# Side-chain replacements in a nanobody against a Desulfovermiculus coiled-coil protein

The target was a coiled coil domain-containing protein from Desulfovermiculus.

Target sequence: MRTREEYIQDLKEKLDELNSKIDELQLQGKLAEMESRQEYEQQVQKFTDRRDEILERLNKMRDSSDEAWEDLRKGVDQAWSHLKEAFEQARSHFK

Starting nanobody: DVQLVESGGGLVQPGGSLRLSCAASESIIRYDAIAWYRQGPGEQRELVAVIFTRGTIDYADSVKGRFTISRDNAKNMVYLLMSNLRPEDTAVYYCNRFFYTPWGQGTQVTVSS

Backbone model:
Amino acid sequence: MRTREEYIQDLKEKLDELNSKIDELQLQGKLAEMESRQEYEQQVQKFTDRRDEILERLNKMRDSSDEAWEDLRKGVDQAWSHLKEAFEQARSHFK
Amino acid sequence: DVQLVESGGGLVQPGGSLRLSCAASESIIRYDAIAWYRQGPGEQRELVAVIFTRGTIDYADSVKGRFTISRDNAKNMVYLLMSNLRPEDTAVYYCNRFFYTPWGQGTQVTVSS
């Protein structure tokens, strides 16, 4: 079973990968034609909203009691699952 | 590669005020949670304040009520307004994307007793 510290480090690695993909999507949007730019911006906003949900929960986990930890972790796992689904759906849409 | 640039540090007397500035690209200011951290002499770096893209703000207990973080999307800036400064606030202050690894050079704040 992962410790709290191991869980947070693993999540940080996943977030670093996601941030790279979001940064790439932002660059593609800047290079795209005007109508495509709006679609890229909408996707970037969607991913950054989901990422911020994870980050807000992670911020709470830093100061959480042991009693609150498990509920916070479950919320992060759920938010991460939703983000993966959204990313895969968008990936198929943009190729 | 430098993504965020800190400025506004300096020497102040106890009880004084300073406003620190964090300049970044439009995309970083618009789409990232931005945080201020500080590292005092011989201490570990600590989170001071964070502002999320939708406006949620959190502060370390040690600065709550004295510091204010704000975001100005029109100027591509995040600010930290520090009031009622104390000698223990002496540190190098860094701004960064929240939970992000590379650090800039920071800006020195010195509160002389």

The site lay on the target's helices, where the hydrophobic residues I8, L15, V44, L55 and L58 sat among polar and charged ones, including K12, D16, D23, R51, D52, E56 and N59. The nanobody, or binder, met this surface with its loops CDR1, CDR2 and CDR3. Residues are numbered sequentially along each chain, not by an antibody scheme.

Each variant was compared with the parent sequence, meaning the best design up to that point. All structures and effects on binding were computed, not measured, and may be mistaken.

## 1. R97N

R97N, in CDR3, was predicted to weaken binding greatly. The binder's arginine had formed a salt bridge with target D23, despite lying near the positive charge of target R51. With the shorter, neutral asparagine, the nanobody could not be placed reliably, suggesting that the attraction had outweighed the repulsion. The parent sequence stayed as it was.

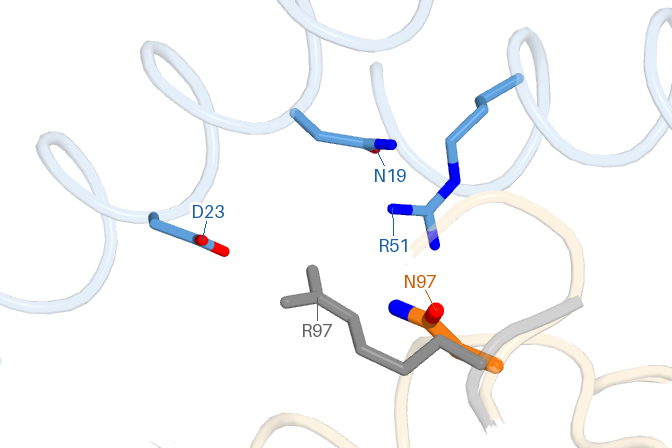
R97N laid onto the parent's pose, with the old side chain gray, the new one orange and target N19, D23 and R51 blue. The close-ups each come from a single predicted structure, whose polar contacts are dashed; the text goes by what most predictions agree on, which may be fewer bonds.

## 2. F98Y

Predicted binding was about the same with F98Y, in CDR3, and the replacement was not kept. Tyrosine rested against target L55 and N59 as phenylalanine had, and added a hydrogen bond to N59. Binder T101 meanwhile lost its hydrogen bond to target K12, which may have offset the gain.

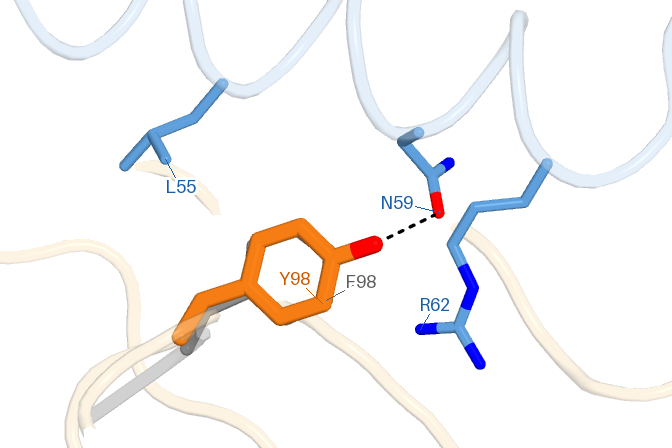
F98Y beside target L55, N59 and R62.

## 3. T53A

The CDR2 replacement T53A was predicted to improve binding. Threonine had pressed against target D52 and hydrogen-bonded to it through both side chain and backbone, whereas alanine kept only the backbone bond. Losing contacts does not explain a gain, though a smaller residue may have let the loop settle more easily. This variant became the parent sequence.

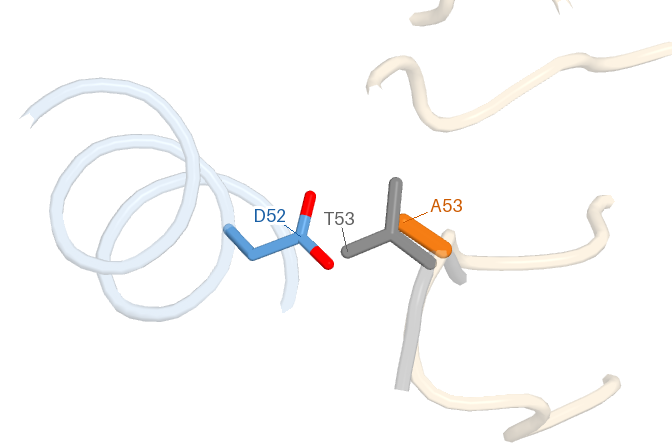
T53A next to target D52.

## 4. F99L

With F99L, in CDR3, predicted binding was much weaker. Phenylalanine had nestled against target L15, L55 and L58, while leucine lay against target K12 and L58. Binder L47 and D58 also lost their contacts with target R62, and binder T101 its bond to K12. Leucine was probably too small to cover this hydrophobic patch, and F99 stayed.

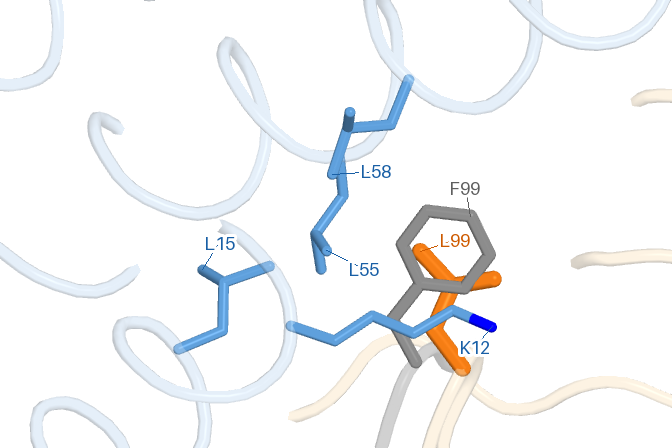
F99L among target K12, L15, L55 and L58.

## 5. R97E

R97E was predicted to impair binding severely and was discarded. Reversing this CDR3 charge removed the salt bridge to target D23, and no dependable binding arrangement emerged. Glutamate might in principle have attracted target R51, but it would also have faced the negative D23, which seemed the more important neighbour.

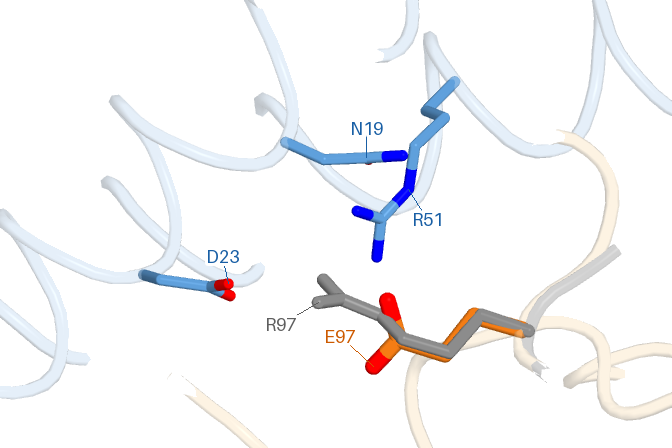
R97E superimposed on the parent's pose, with target N19, D23 and R51.

## 6. F98S

The F98S variant had far weaker predicted binding, so the parent sequence was retained. The CDR3 phenylalanine had covered target L55 and N59, and with serine the binder's position became uncertain. A small polar side chain presumably could not stand in for the broad surface that either aromatic ring had supplied.

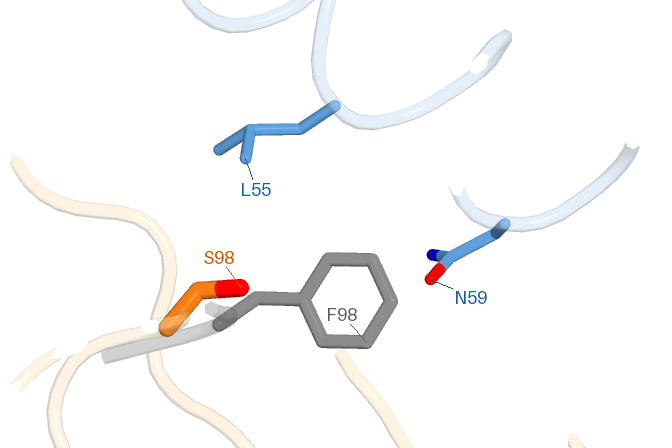
F98S with target L55 and N59.

## 7. R97S

Predicted binding was far weaker after R97S, which was not carried forward. Serine had neither the reach nor the charge to reproduce the salt bridge from CDR3 to target D23, and the complex could not be modelled with confidence. As with asparagine, relieving the repulsion from target R51 did not appear to compensate.

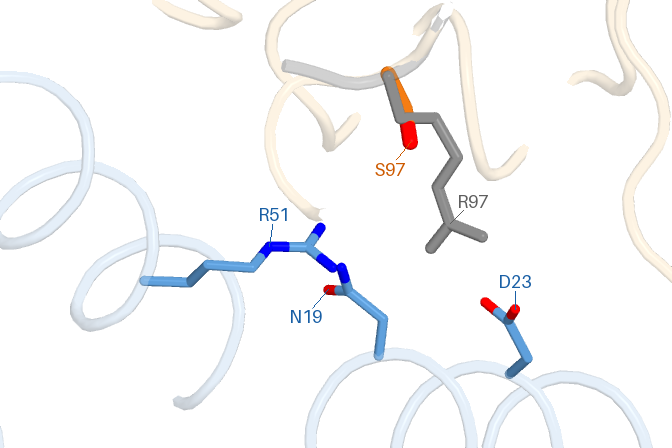
R97S overlaid on the parent's pose, near target N19, D23 and R51.

## 8. F98L

F98L was predicted to weaken binding and was set aside. Where the CDR3 ring had lain against target L55 and N59, leucine only grazed L55. Binder Y100 gained a hydrogen bond to target N19, but binder F52, D58 and T101 lost contacts with target N59, R62 and K12, respectively. The penalty was milder than with serine, suggesting that a hydrophobic side chain did part of the ring's job.

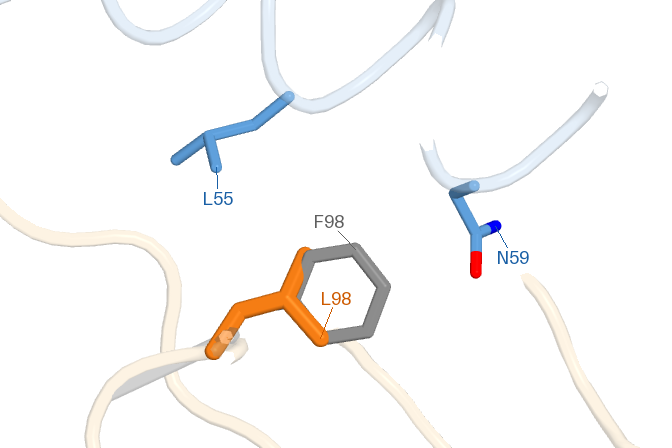
F98L alongside target L55 and N59.

## 9. R30Y

In CDR1, R30Y was predicted to impair binding, and arginine was kept. It had only brushed target E41 and Q45, and tyrosine brushed Q45 alone. Elsewhere, binder A53 lost its backbone hydrogen bond to target D52, and binder T101 its bond to target K12. The cost may therefore have come from a shift across the interface, or from losing a loose attraction to E41.

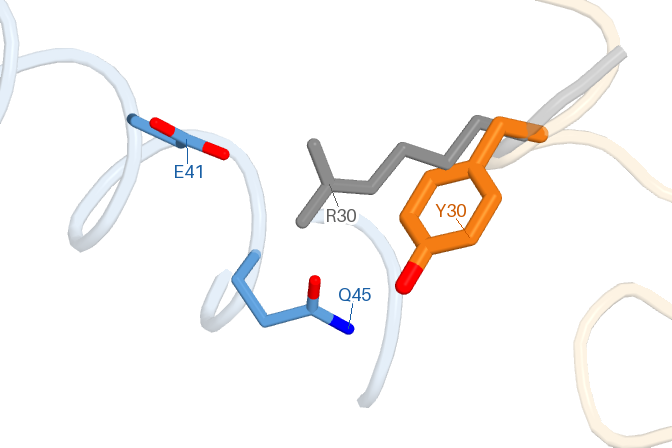
R30Y near target E41 and Q45.

## 10. R97P

The replacement R97P was predicted to weaken binding sharply and was dropped. The salt bridge to target D23 was gone, and no trustworthy placement was found. Proline may also have distorted the CDR3 backbone, but the loss of arginine was the simpler explanation, since asparagine, glutamate and serine had fared similarly.

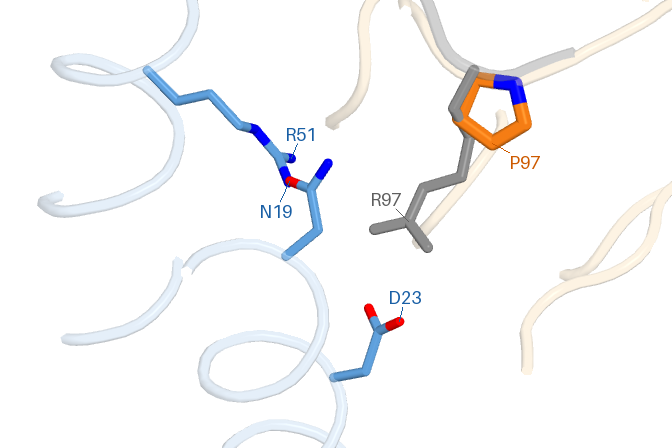
R97P placed on the parent's pose, with target N19, D23 and R51.

## 11. T101R

For T101R, in CDR3, predicted binding was much weaker, leaving the parent sequence unchanged. Threonine had hydrogen-bonded to target K12 and D16, with its backbone also bonding to D16. Arginine made no consistent contact, and binder F52 came away from target N59. Although D16 offered an opposite charge, the long side chain probably fitted poorly where a compact one had sat.

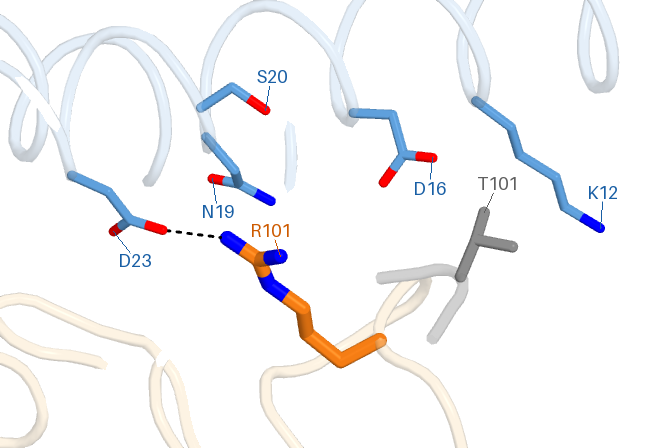
T101R with target K12, D16, N19, S20 and D23.

## 12. D32N

D32N, in CDR1, was predicted to strengthen binding and joined T53A in the parent sequence. A salt bridge to target R51 became a hydrogen bond, while binder Y31, F52 and D58 lost contacts with target T48, N59 and R62, respectively. These changes do not account for the gain. One possibility is that a neutral amide paid less than a carboxylate for shedding water at the interface.

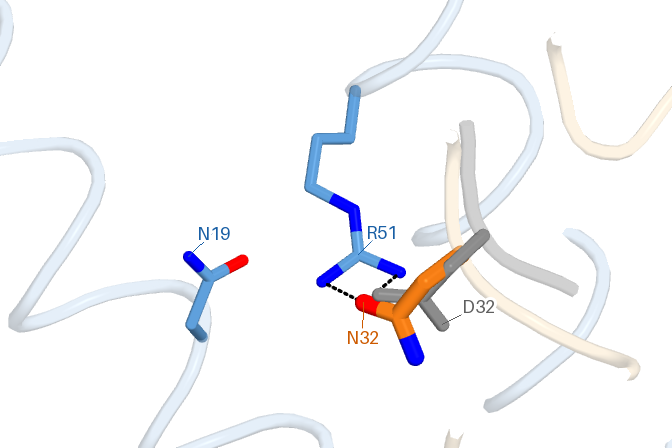
D32N beside target N19 and R51.

## 13. F52W

Predicted binding was weaker with the CDR2 replacement F52W, which was not adopted. Both rings lay against target D52, L55 and E56, so the differences arose elsewhere. Binder S27, Y31 and F99 gained backbone hydrogen bonds to target Q26, T48 and K12, respectively, but binder R54 lost its backbone bond to target D52 and binder D58 its bond to target N59. The larger ring may have nudged CDR2 out of position.

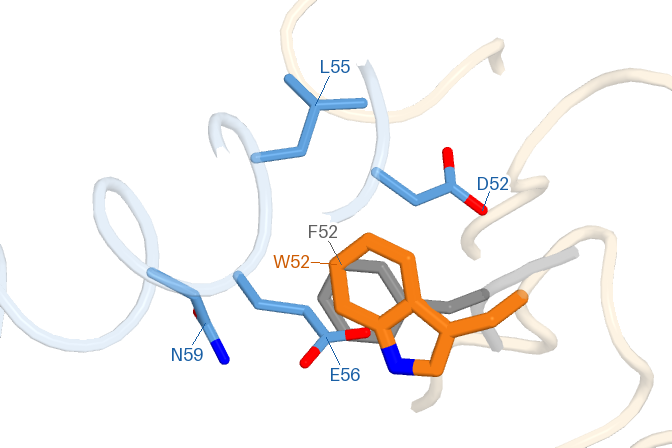
F52W against target D52, L55, E56 and N59.

## 14. Y100E

Y100E left predicted binding essentially unchanged, and the parent sequence stood. This CDR3 tyrosine had made only glancing contact with target D16 and N19. Glutamate brought a negative charge close to D16 without an evident net penalty, which suggested that the ring had contributed little.

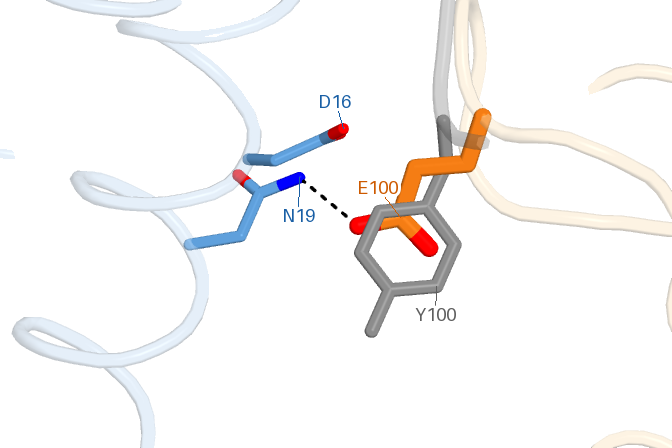
Y100E near target D16 and N19.

## 15. A33F

The A33F replacement, in CDR1, was predicted to impair binding greatly, so alanine remained. Its methyl group had lain just within reach of target D52 and L55, and with phenylalanine no convincing complex was obtained. The light contact probably did not mean that there was room for a ring.

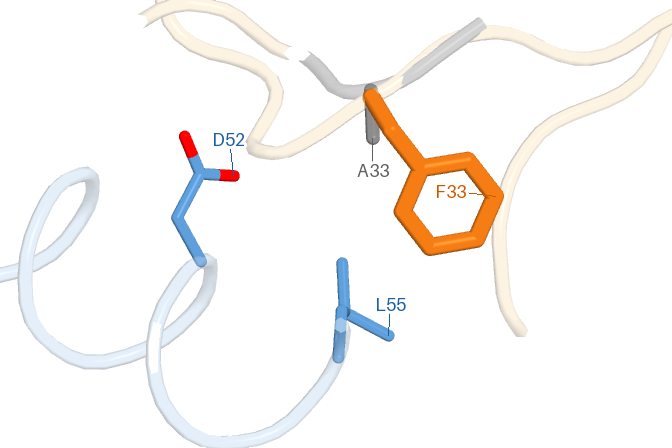
A33F laid onto the parent's pose, with target D52 and L55.

## 16. Y31D

Y31D gave weaker predicted binding and was not retained. The CDR1 tyrosine had leaned on target Q26 and V44. Aspartate preserved the backbone hydrogen bond to target R51 and formed a hydrogen bond to Q26, but gave up the packing. The new polar contact seemed to be worth less than the ring's surface.

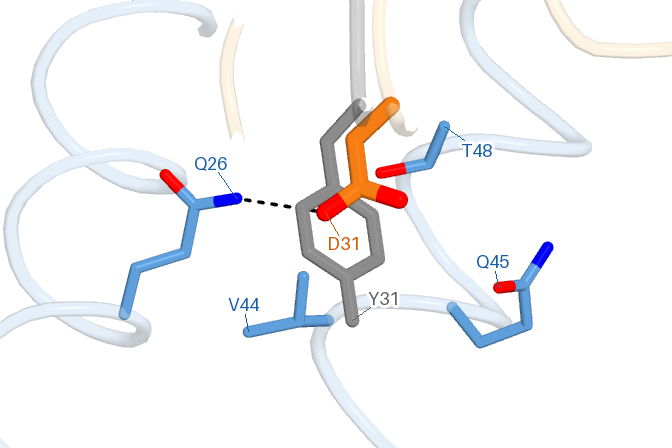
Y31D with target Q26, V44, Q45 and T48.

## 17. Y100G

With Y100G, predicted binding was stronger, and the replacement entered the parent sequence alongside T53A and D32N. Tyrosine had skimmed target D16 and N19, and glycine skimmed only D16, so no new contact explained the result. Glycine permits backbone angles that are difficult for tyrosine or glutamate, which may have eased the fit of its CDR3 neighbours.

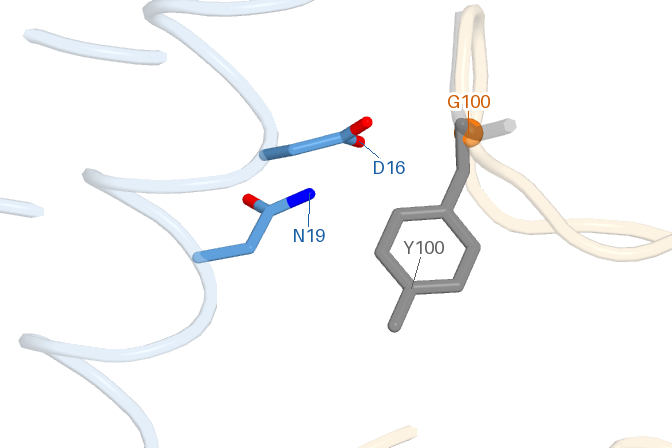
Y100G beside target D16 and N19.

## 18. T56R

T56R, in CDR2, made no clear difference to predicted binding and was not taken forward. Threonine and arginine each had only marginal contact with target E56. No salt bridge appeared despite the opposite charges, perhaps because the flexible arginine remained mostly in water.

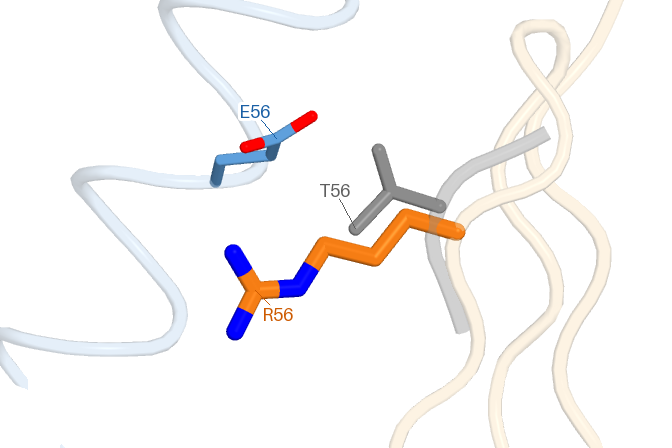
T56R near target E56.

## 19. A53T

A53T, which restored the original CDR2 residue, was predicted to weaken binding greatly, and alanine was kept. Alanine had made a backbone hydrogen bond to target D52, whereas the threonine variant could not be positioned reliably. The direction agreed with T53A, but the starting nanobody had accommodated threonine. D32N and Y100G may have made the interface less tolerant of it, though neither was tested separately for this effect.

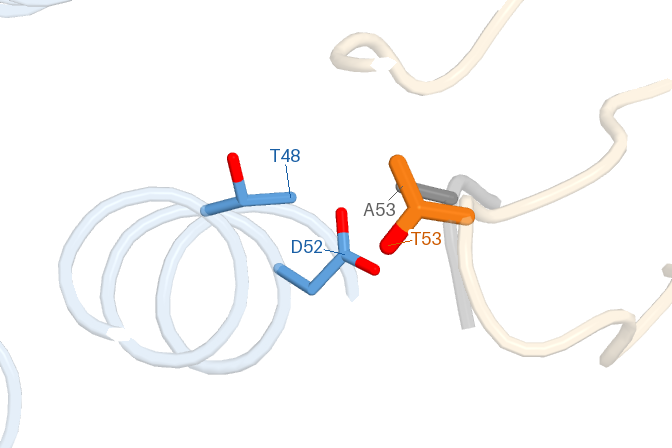
A53T superimposed on the parent's pose, with target T48 and D52.

## The resulting design

The best design carried D32N, T53A and Y100G. Its predicted binding was far stronger than that of the starting nanobody, and its interface was modelled with confidence.

Final sequence: DVQLVESGGGLVQPGGSLRLSCAASESIIRYNAIAWYRQGPGEQRELVAVIFARGTIDYADSVKGRFTISRDNAKNMVYLLMSNLRPEDTAVYYCNRFFGTPWGQGTQVTVSS

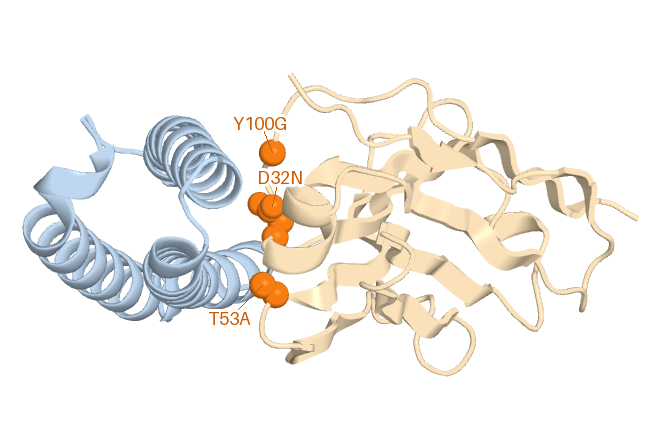
The whole final complex, with the target pale blue, the binder pale orange and the side chains that differ from the start as orange spheres.

## What the predictions favored

In the binder's CDR3, the predictions favored arginine at 97 to pair with target D23, an aromatic ring at 98 over target L55 and N59, and phenylalanine at 99 against target L55 and L58. In the other loops they favored Y31 against target Q26 and V44, and F52 against target D52, L55 and E56. The final model also had binder R54 forming salt bridges with target D52 and E56, binder S27 and D58 hydrogen-bonding to target Q26 and N59, and framework L47 resting on target R62, although these positions were never varied.

The predicted gains came from small or neutral residues beside the binder's anchors: asparagine at 32 facing target R51, alanine at 53 with its backbone bonded to target D52, and glycine at 100. The changes to avoid in the binder, as far as these predictions went, were replacing R97, giving up the rings at 31, 98 or 99, putting tyrosine at 30, and adding bulk at 33, 52, 53 or 101.